The target is L-rhamnose mutarotase from Oceanobacillus iheyensis: MKRKGFIMTVYPDKHDEYEKRHNEIWPEMVAELKKHGAHNYSIFLDKQTNQLFGYIEIEDEEKWSKMAETSINQKWWKFMKPVMKTNSDDSPVSTDLTEVFHMD

The starting binder is an antibody Fv: VH: EVQLVQSGAEVKKPGESLKISCKGSGYKDDSAAVGWVRQMPGKGLEWMGIITYYAAFKRYSPSFQGQVTISADKSITTAYLQWSSLKASDTAMYYCARYDFLSDDDDGPLWGQGTLVTVSS VL: DIVMTQTPLSSPVTLGQPASISCRSSQSLLLMENLQLLSWLQQRPGQPPRLLIYEASNRDSGVPDRFSGSGAGTDFTLKISRVEAEDVGVYYCMQDYYSHWTFGGGTKVEIK

Folding the sequences together gives this model.
Amino acid sequence: MKRKGFIMTVYPDKHDEYEKRHNEIWPEMVAELKKHGAHNYSIFLDKQTNQLFGYIEIEDEEKWSKMAETSINQKWWKFMKPVMKTNSDDSPVSTDLTEVFHMD
Amino acid sequence: EVQLVQSGAEVKKPGESLKISCKGSGYKDDSAAVGWVRQMPGKGLEWMGIITYYAAFKRYSPSFQGQVTISADKSITTAYLQWSSLKASDTAMYYCARYDFLSDDDDGPLWGQGTLVTVSS
Amino acid sequence: DIVMTQTPLSSPVTLGQPASISCRSSQSLLLMENLQLLSWLQQRPGQPPRLLIYEASNRDSGVPDRFSGSGAGTDFTLKISRVEAEDVGVYYCMQDYYSHWTFGGGTKVEIK
């Protein structure tokens, strides 16, 4: 499995709504993530900077790359658009991080 | 043709265990969710919980948390509702419903035929 | 938890006359844009529930056009333009917002 870290941005007045929407994540969204090889997906919020730190483990890069094409993921991106910074295709604005330490 | 077929009616005594089933057929995508719904005699519909086949992701209604177990076997597209110790108050009709809420493939919930559970001494 | 309130509880109707059923939710059922997470179900005597209307206003396949749904946000209405004998039963509104299902208390439609 590969580990991935990334940063996204929530709007300053949307912290609670961002958390609420994830606490009430759609069952079909969870099923699709698992189908595409996602494990141990966590998102952490820095309330002072409005940064969201994502951590995910994936089984396979090619399999994971197809998640974005799914109908459920596209609907999820559109649903989340009002609460976070997004690109013109509704995907989250995201910066990949370099792993600098890991311990089992 | 998409179908949900539930297991047959059950007559049980208080304290007995029971597992009823809801088998899906005729659809290709196993990412769908299945909900369980109770209808007590002469009463309305009550949501018990929901499960996905693939991820086994599940969520219970607060009223049913700890009262029942919902499970699934994706290899046969079957969802289950299970009691470890039945009470007379569990006498009801139990429905499953398949819902692919945000998929382009479905319009809304498809309902099973129901399983009547009678618990009496 | 979202609370769904249906009125009336009972709707005795003369054959061929209209019926109107109201459903109010404790919070908006608008998910995004024009997507209302509200369905109407029909339960005929001795039968499982059947989907009539989804997304507030869309008739399910095979549902007669005398059934119509309207409303948005928190207030929704099911109308039967001319009640027929086969329309006898209990009607429920249902929501599936945030992966929880909530049903209204039901409205019994019967011929008087």

The site covers two largely helical stretches of the target, E17 to K35 and S71 to F79. It offers nonpolar surface at W26, P27, V30, I72 and F79, set among the acids E24, E28 and E32 and the lysines K34, K35, K75 and K78. At the start, the heavy chain (HC) lies against P27 and the helix that follows it, while the first CDR loop of the light chain (LC) covers W26 and F79.

Binder residues always carry HC or LC, and residues without a prefix belong to the target. Numbering is sequential along each chain and follows no antibody scheme. All structures and effects on binding described here are computed, not measured. Each mutant is made from the best design so far and compared with it.

HC F101H + LC M32Y is predicted to stabilize the complex greatly. LC Y32 rests against K75, K78 and F79 as the methionine did, and its ring plausibly offers a broader face to the lysine stems and the phenyl group. HC H101 gives up the phenylalanine's contacts with E28 and only grazes K75, while HC R59 gains a hydrogen bond to the I25 backbone. Neither change can be credited alone, and both are carried forward.

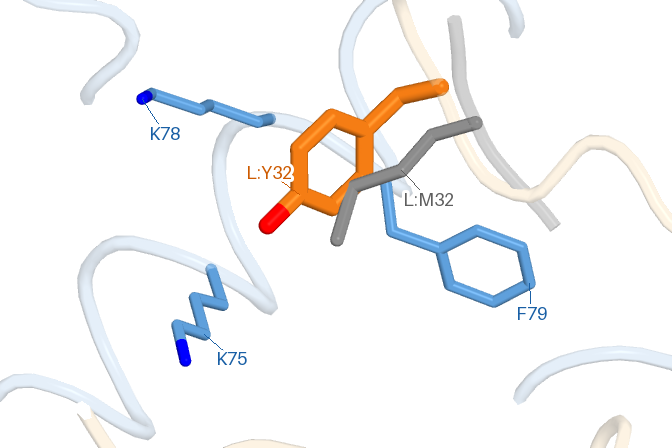
LC M32Y beside K75, K78 and F79, with the old side chain in gray, the new one in orange and target residues in blue. These views use one predicted model apiece and draw its polar contacts as dashes; the text counts only contacts that most of the models share.

For HC S31T + LC E33D + LC H100K, the prediction is a slight stabilization. HC T31 keeps the serine's hydrogen bond to E32 and, with an extra methyl group, fits against A31, E32 and K35. LC D33 forms a salt bridge with K78, and LC K100 forms one with E24 from a previously idle position. All three changes are kept.

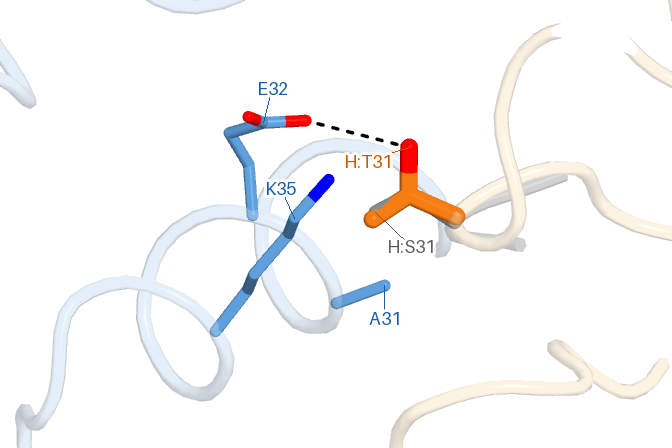
HC S31T with A31, E32 and K35.

The mutant HC S103D + LC L31Y + LC D33Y is predicted to destabilize the complex severely and is dropped. LC Y31 hydrogen-bonds to W26 in place of the leucine's nonpolar contact with W26 and F79, and LC Y33 trades the K78 salt bridge for contact with F79. HC 103 stays at the fringe of K75. The binder shifts, which suggests that the two added rings do not fit the original arrangement.

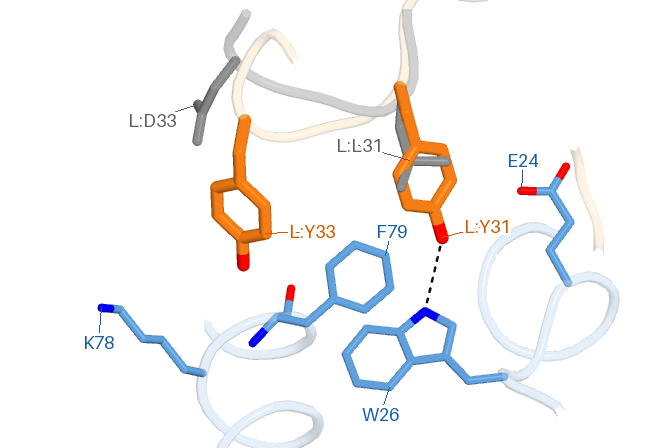
LC L31Y + LC D33Y near E24, W26, K78 and F79, with the old binder laid onto the new pose.

Combining HC A33P + LC Y32F + LC D33E is predicted to destabilize the complex, so none is retained. HC P33 adds contact with P27 and LC F32 exchanges K75 for W26, but LC E33 fails to hold K78. The lost salt bridge is a plausible cost, as is the withdrawal of HC A55 from A31 and K34.

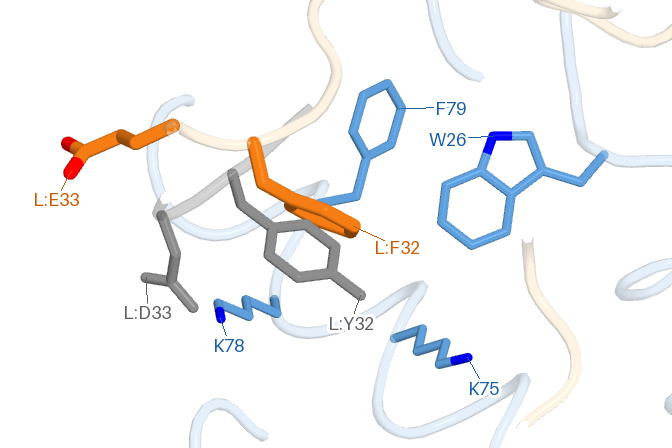
LC Y32F + LC D33E with W26, K75, K78 and F79.

With HC A33P + HC F57D + LC S99G, predicted stability is about unchanged. HC D57 loses most of the ring's contact with P27 and V30, and LC G99 loses a hydrogen bond to E28, against which HC P33 still rests. Neighbors may compensate, since HC R59 reaches P27 and HC H101 bonds to E28. The best design so far stands.

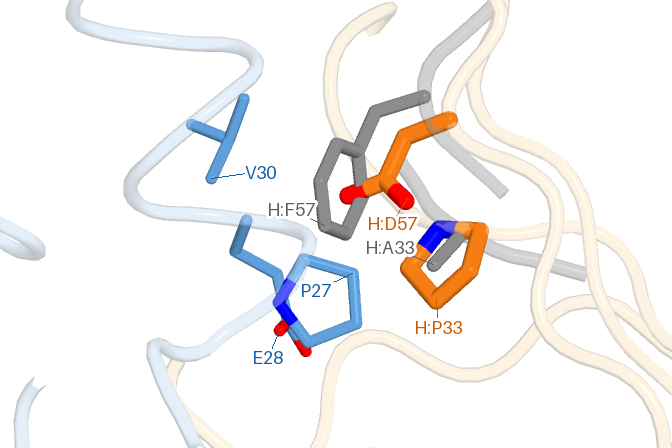
HC F57D + HC A33P with P27, E28 and V30.

HC S103E + LC L31M is predicted to stabilize the complex slightly, and both changes are adopted. The longer HC E103 lies against K75, a reasonable neighbor for an acid, and LC M31 covers W26 and F79 as leucine did. Some of the benefit may be indirect, because HC H101 now meets W26 and gains a backbone hydrogen bond to E28.

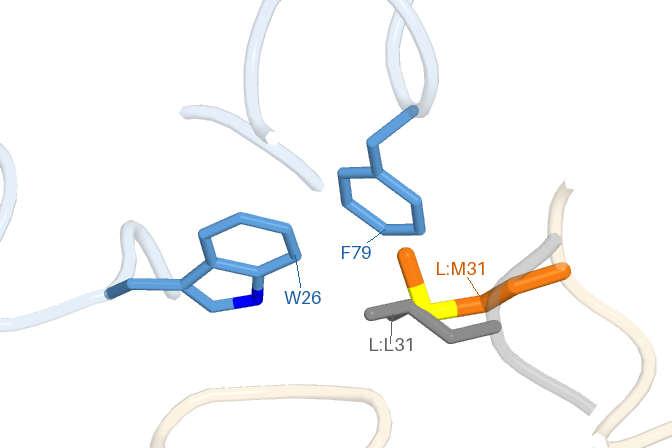
LC L31M with W26 and F79.

On its own, HC H101T is predicted to destabilize the complex. Threonine still hydrogen-bonds to E28 and, through its backbone, to K75, but it lacks the histidine's close fit against W26 and E28 and its backbone bond to E28. LC Y97 also loses its bonds to R21 and W26. Histidine stays, and its advantage probably lies in combining a flat ring with polar atoms.

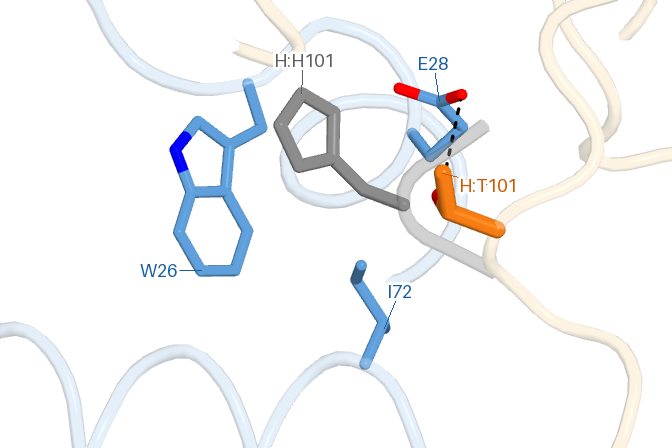
HC H101T with W26, E28 and I72.

The pair HC E103R + LC Y97L leaves predicted stability much the same and is not taken up. HC R103 only brushes K75. LC L97 loses the hydrogen bond to R21 but preserves the backbone bond to W26 and the contact with F79. Unless the changes offset each other, neither the acid nor the tyrosine hydroxyl seems essential.

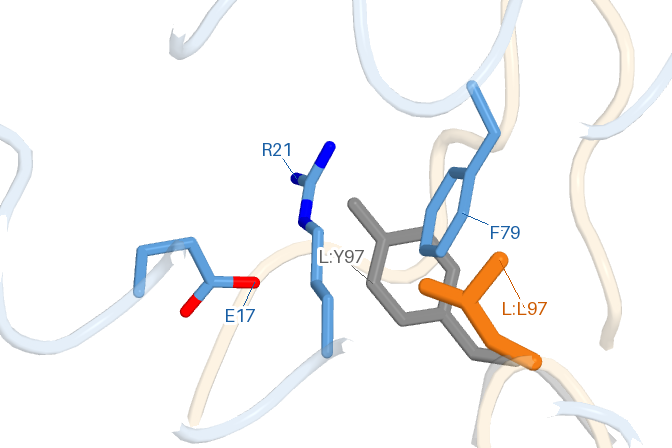
LC Y97L with E17, R21 and F79.

HC E103P + LC Y32F + LC S99G is predicted neither to stabilize nor to destabilize the complex appreciably. HC P103 leaves K75, while LC F32 meets the same residues as the tyrosine. LC G99 sheds the serine's side-chain bonds but keeps the backbone-to-backbone bond with E24, which may explain why glycine is tolerated. The best design so far is unchanged.

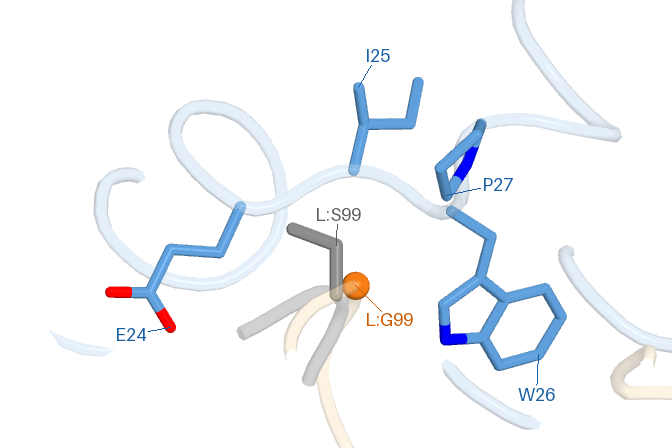
LC S99G with E24, I25, W26 and P27.

A large destabilization is predicted for HC D30Q + HC R59K + HC L102Y, which is discarded. HC Q30 loses the salt bridge to K35, and nearby HC T31 loses its bond to E32 and its contact with K35. Yet HC K59 gains a salt bridge with E24, and HC Y102 engages E28, E32, I72 and K75. With such gains, the contacts do not readily explain the size of the loss.

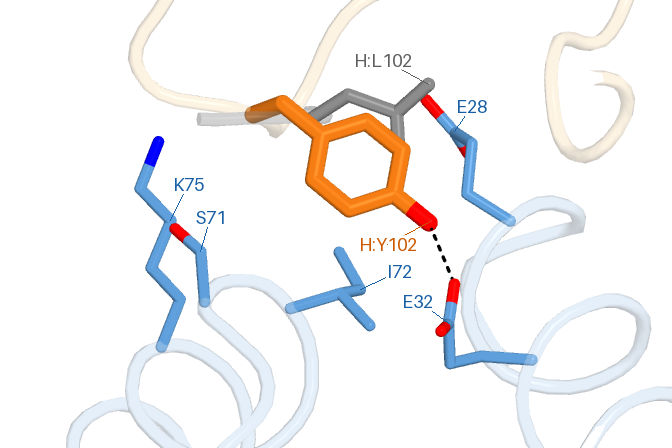
HC L102Y with E28, E32, S71, I72 and K75.

HC E103W + LC M31F + LC S99F is predicted to destabilize the complex greatly and is set aside. The mutant cannot be placed reliably on the target, so its contacts are unknown. Large rings replace side chains that lay against K75, against W26 and F79, and against the E24–I25 backbone. Crowding is a reasonable guess, particularly where the small serine sat.

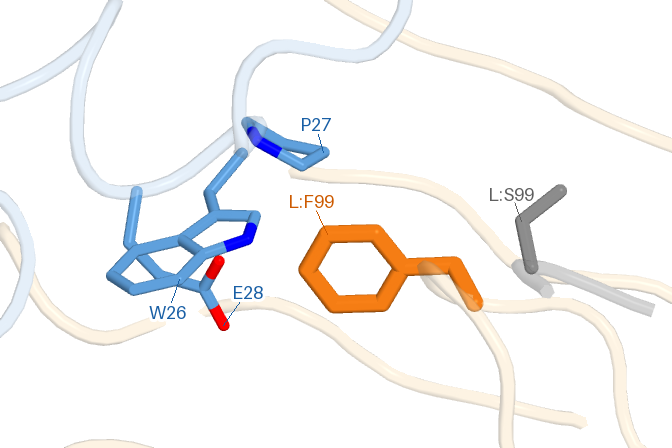
LC S99F near W26, P27 and E28, with the old binder laid onto the new pose.

Together, HC Y54E + LC M31L + LC Q36Y are predicted to stabilize the complex. The restored LC L31 touches K75 as well as W26 and F79, and LC E55 gains a salt bridge with K75. LC Y36 makes no lasting contact, so any effect it has is presumably indirect. HC E54 gives up most of the tyrosine's contact with K34 and K35, although its charge may suit those lysines. All three go forward, their separate contributions unresolved.

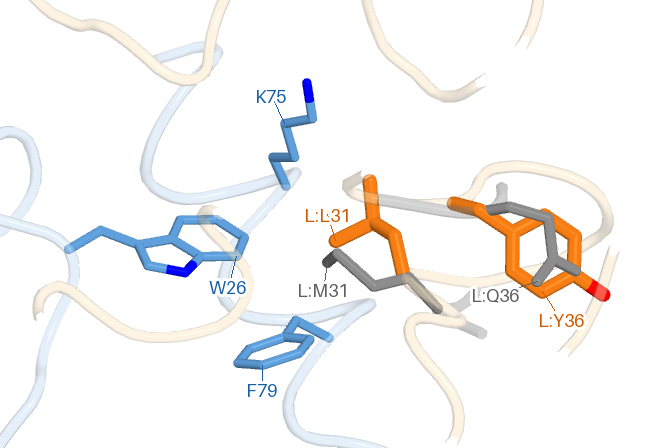
LC M31L + LC Q36Y with W26, K75 and F79.

The mutant HC K28T + HC V34I + HC P109E is predicted to destabilize the complex and is not kept. None of these positions holds the target before or after. Contacts elsewhere are both gained and lost, the backbone bond from HC D100 to E28 among the losses. Altered loop shape is possible, but the contacts give no clear cause.

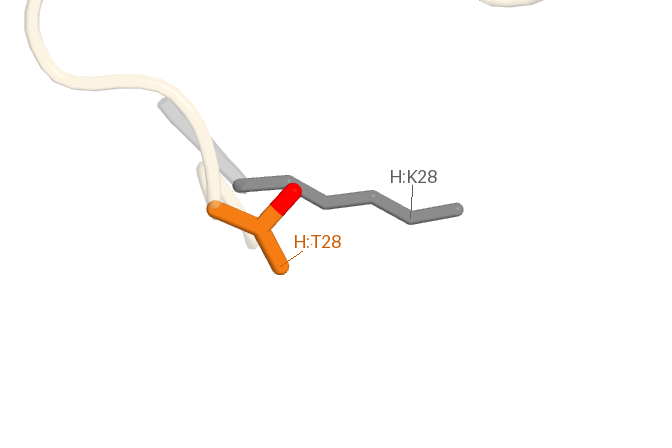
HC K28T, with no target residue close enough to be drawn.

For HC V34I + HC D100I + LC Y32F, the predicted destabilization is large, and the changes are rejected. HC I100 removes a negative charge close to E28 but also loses the backbone bond to it. The binder moves, and HC H101 loses a hydrogen bond to W26. LC F32 still covers K75 and K78 and adds F79, while HC I34 remains out of contact. Since LC Y32F was tolerated in one earlier mutant, the HC changes are the likelier cause.

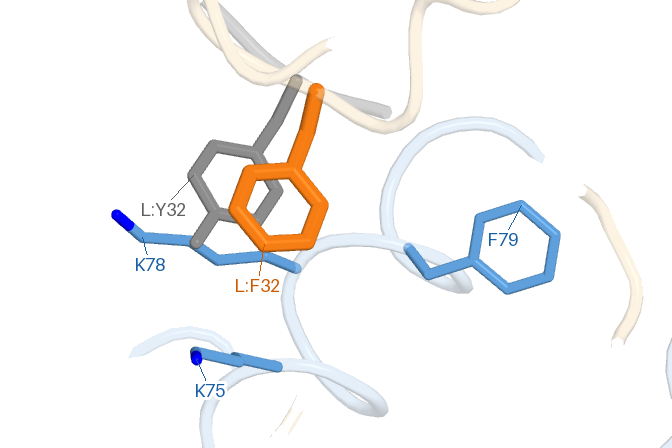
LC Y32F with K75, K78 and F79.

The single change HC D29Q is predicted to stabilize the complex and is carried forward. The aspartate formed a salt bridge with K35 but also sat close to the like charge of E32. Glutamine makes no persistent contact with either. Relief of the repulsion, or of the cost of desolvating an acid, apparently outweighs the lost ion pair.

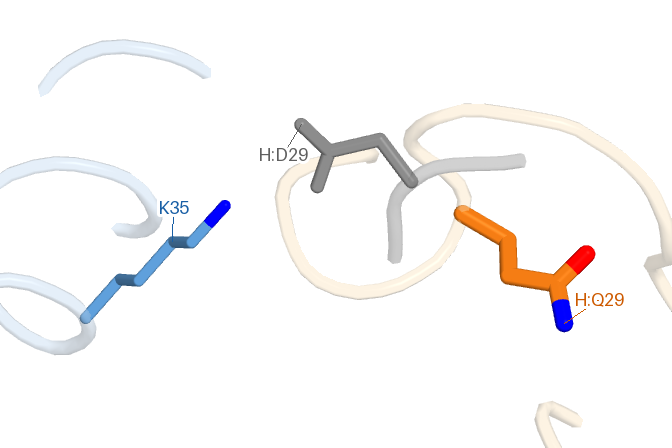
HC D29Q with K35.

LC L31V + LC E55D is predicted to destabilize the complex. Each side chain becomes one carbon shorter, and each loses K75: LC V31 retains only W26 and F79, and LC D55 forms no salt bridge. Reach toward this lysine seems to matter, and the longer residues stay.

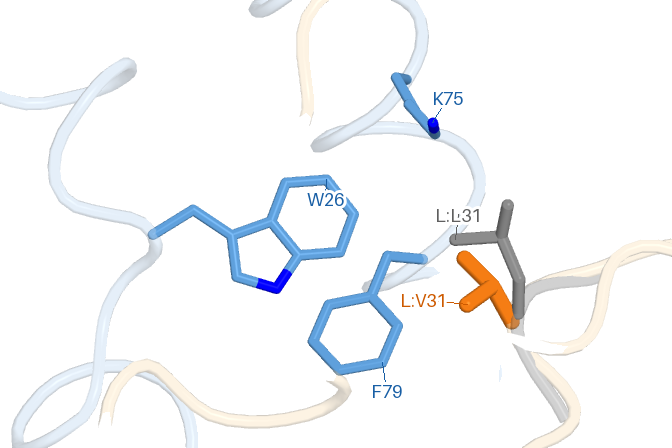
LC L31V with W26, K75 and F79.

Introducing HC T31H + HC A56Q is predicted to destabilize the complex strongly, so neither is adopted. HC H31 bonds to E32 and touches E28 instead of K35, and HC Q56 loses the alanine's contact with K34. HC A33 and HC Y99 both come away from P27, suggesting that bulk at these positions disturbs the center of the interface.

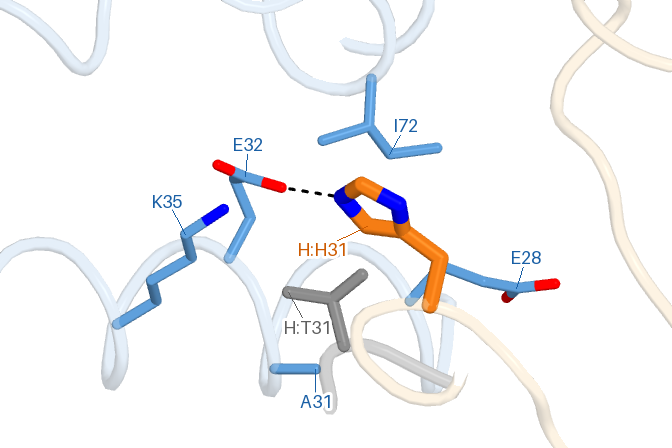
HC T31H with E28, A31, E32, K35 and I72.

With HC T52Y + LC L30Y, the complex is predicted to be far less stable, and the pair is dropped. HC Y52 keeps P27 and adds a hydrogen bond to E28, while LC 30 remains marginal to F79. The binder shifts, however, and HC A33 and HC I50 lose P27. The larger ring may wedge its neighbors away from the proline.

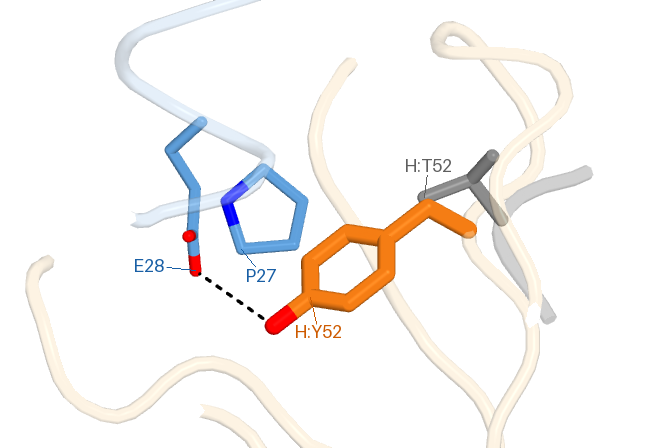
HC T52Y near P27 and E28, with the old binder laid onto the new pose.

HC T31K + HC H101L is predicted to destabilize the complex greatly and is not retained. No dependable binding geometry emerges, so the explanation rests on the old contacts. Leucine cannot reproduce the histidine's side-chain hydrogen bonds to W26 and E28, and lysine brings length and positive charge to a position beside K35. Either could contribute.

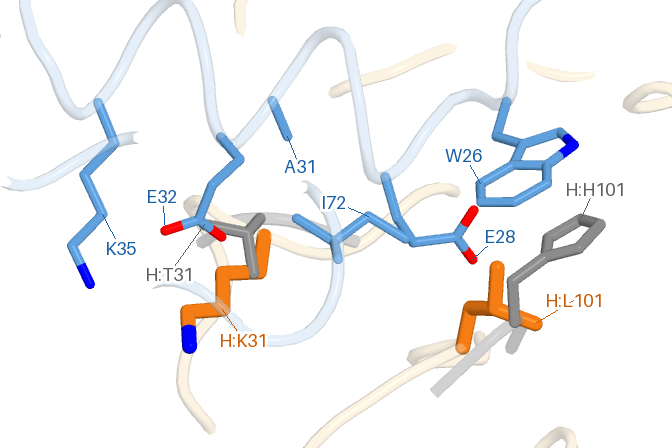
HC H101L + HC T31K with W26, E28, A31, E32, K35 and I72.

The best design overall carries HC D29Q + HC S31T + HC Y54E + HC F101H + HC S103E and LC M32Y + LC E33D + LC Q36Y + LC H100K. It is predicted to form a far more stable complex than the starting binder, and its interface is modelled with confidence.

Its sequence is: VH: EVQLVQSGAEVKKPGESLKISCKGSGYKQDTAAVGWVRQMPGKGLEWMGIITYEAAFKRYSPSFQGQVTISADKSITTAYLQWSSLKASDTAMYYCARYDHLEDDDDGPLWGQGTLVTVSS VL: DIVMTQTPLSSPVTLGQPASISCRSSQSLLLYDNLYLLSWLQQRPGQPPRLLIYEASNRDSGVPDRFSGSGAGTDFTLKISRVEAEDVGVYYCMQDYYSKWTFGGGTKVEIK

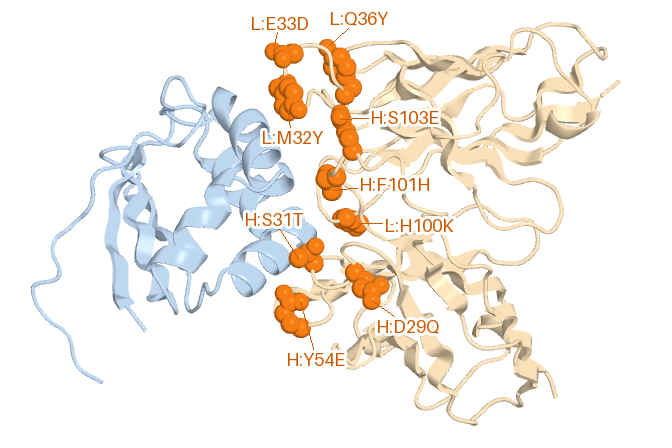
The whole final complex, with the target in pale blue, the binder in pale orange and side chains that differ from the start as orange spheres.

The predictions favor a binder that fits closely around W26, P27 and E28. Histidine suits HC 101, where it both lies against and hydrogen-bonds to W26 and E28, supported by the backbone of HC D100. P27 is enclosed by HC A33, HC I50, HC T52, HC F57 and HC Y99. On the face formed by W26, K75, K78 and F79, the preference is for leucine or methionine at LC 31, an aromatic ring at LC 32, and an acid long enough to reach K75 at LC 55. Near E32 and K35, the predictions favor a compact threonine at HC 31 and neutral glutamine over aspartate at HC 29. A small residue suits LC 99, next to the E24 backbone, whereas HC 103 accepts quite different side chains.

The main thing to avoid is added bulk at HC 31, HC 52, HC 102, LC 31 and LC 99, although each of these warnings comes from mutants with several changes. A new hydrogen bond or salt bridge is no guarantee of better predicted binding, especially if it places an acid beside one of the target's acids or comes at the expense of the fit around W26 and P27.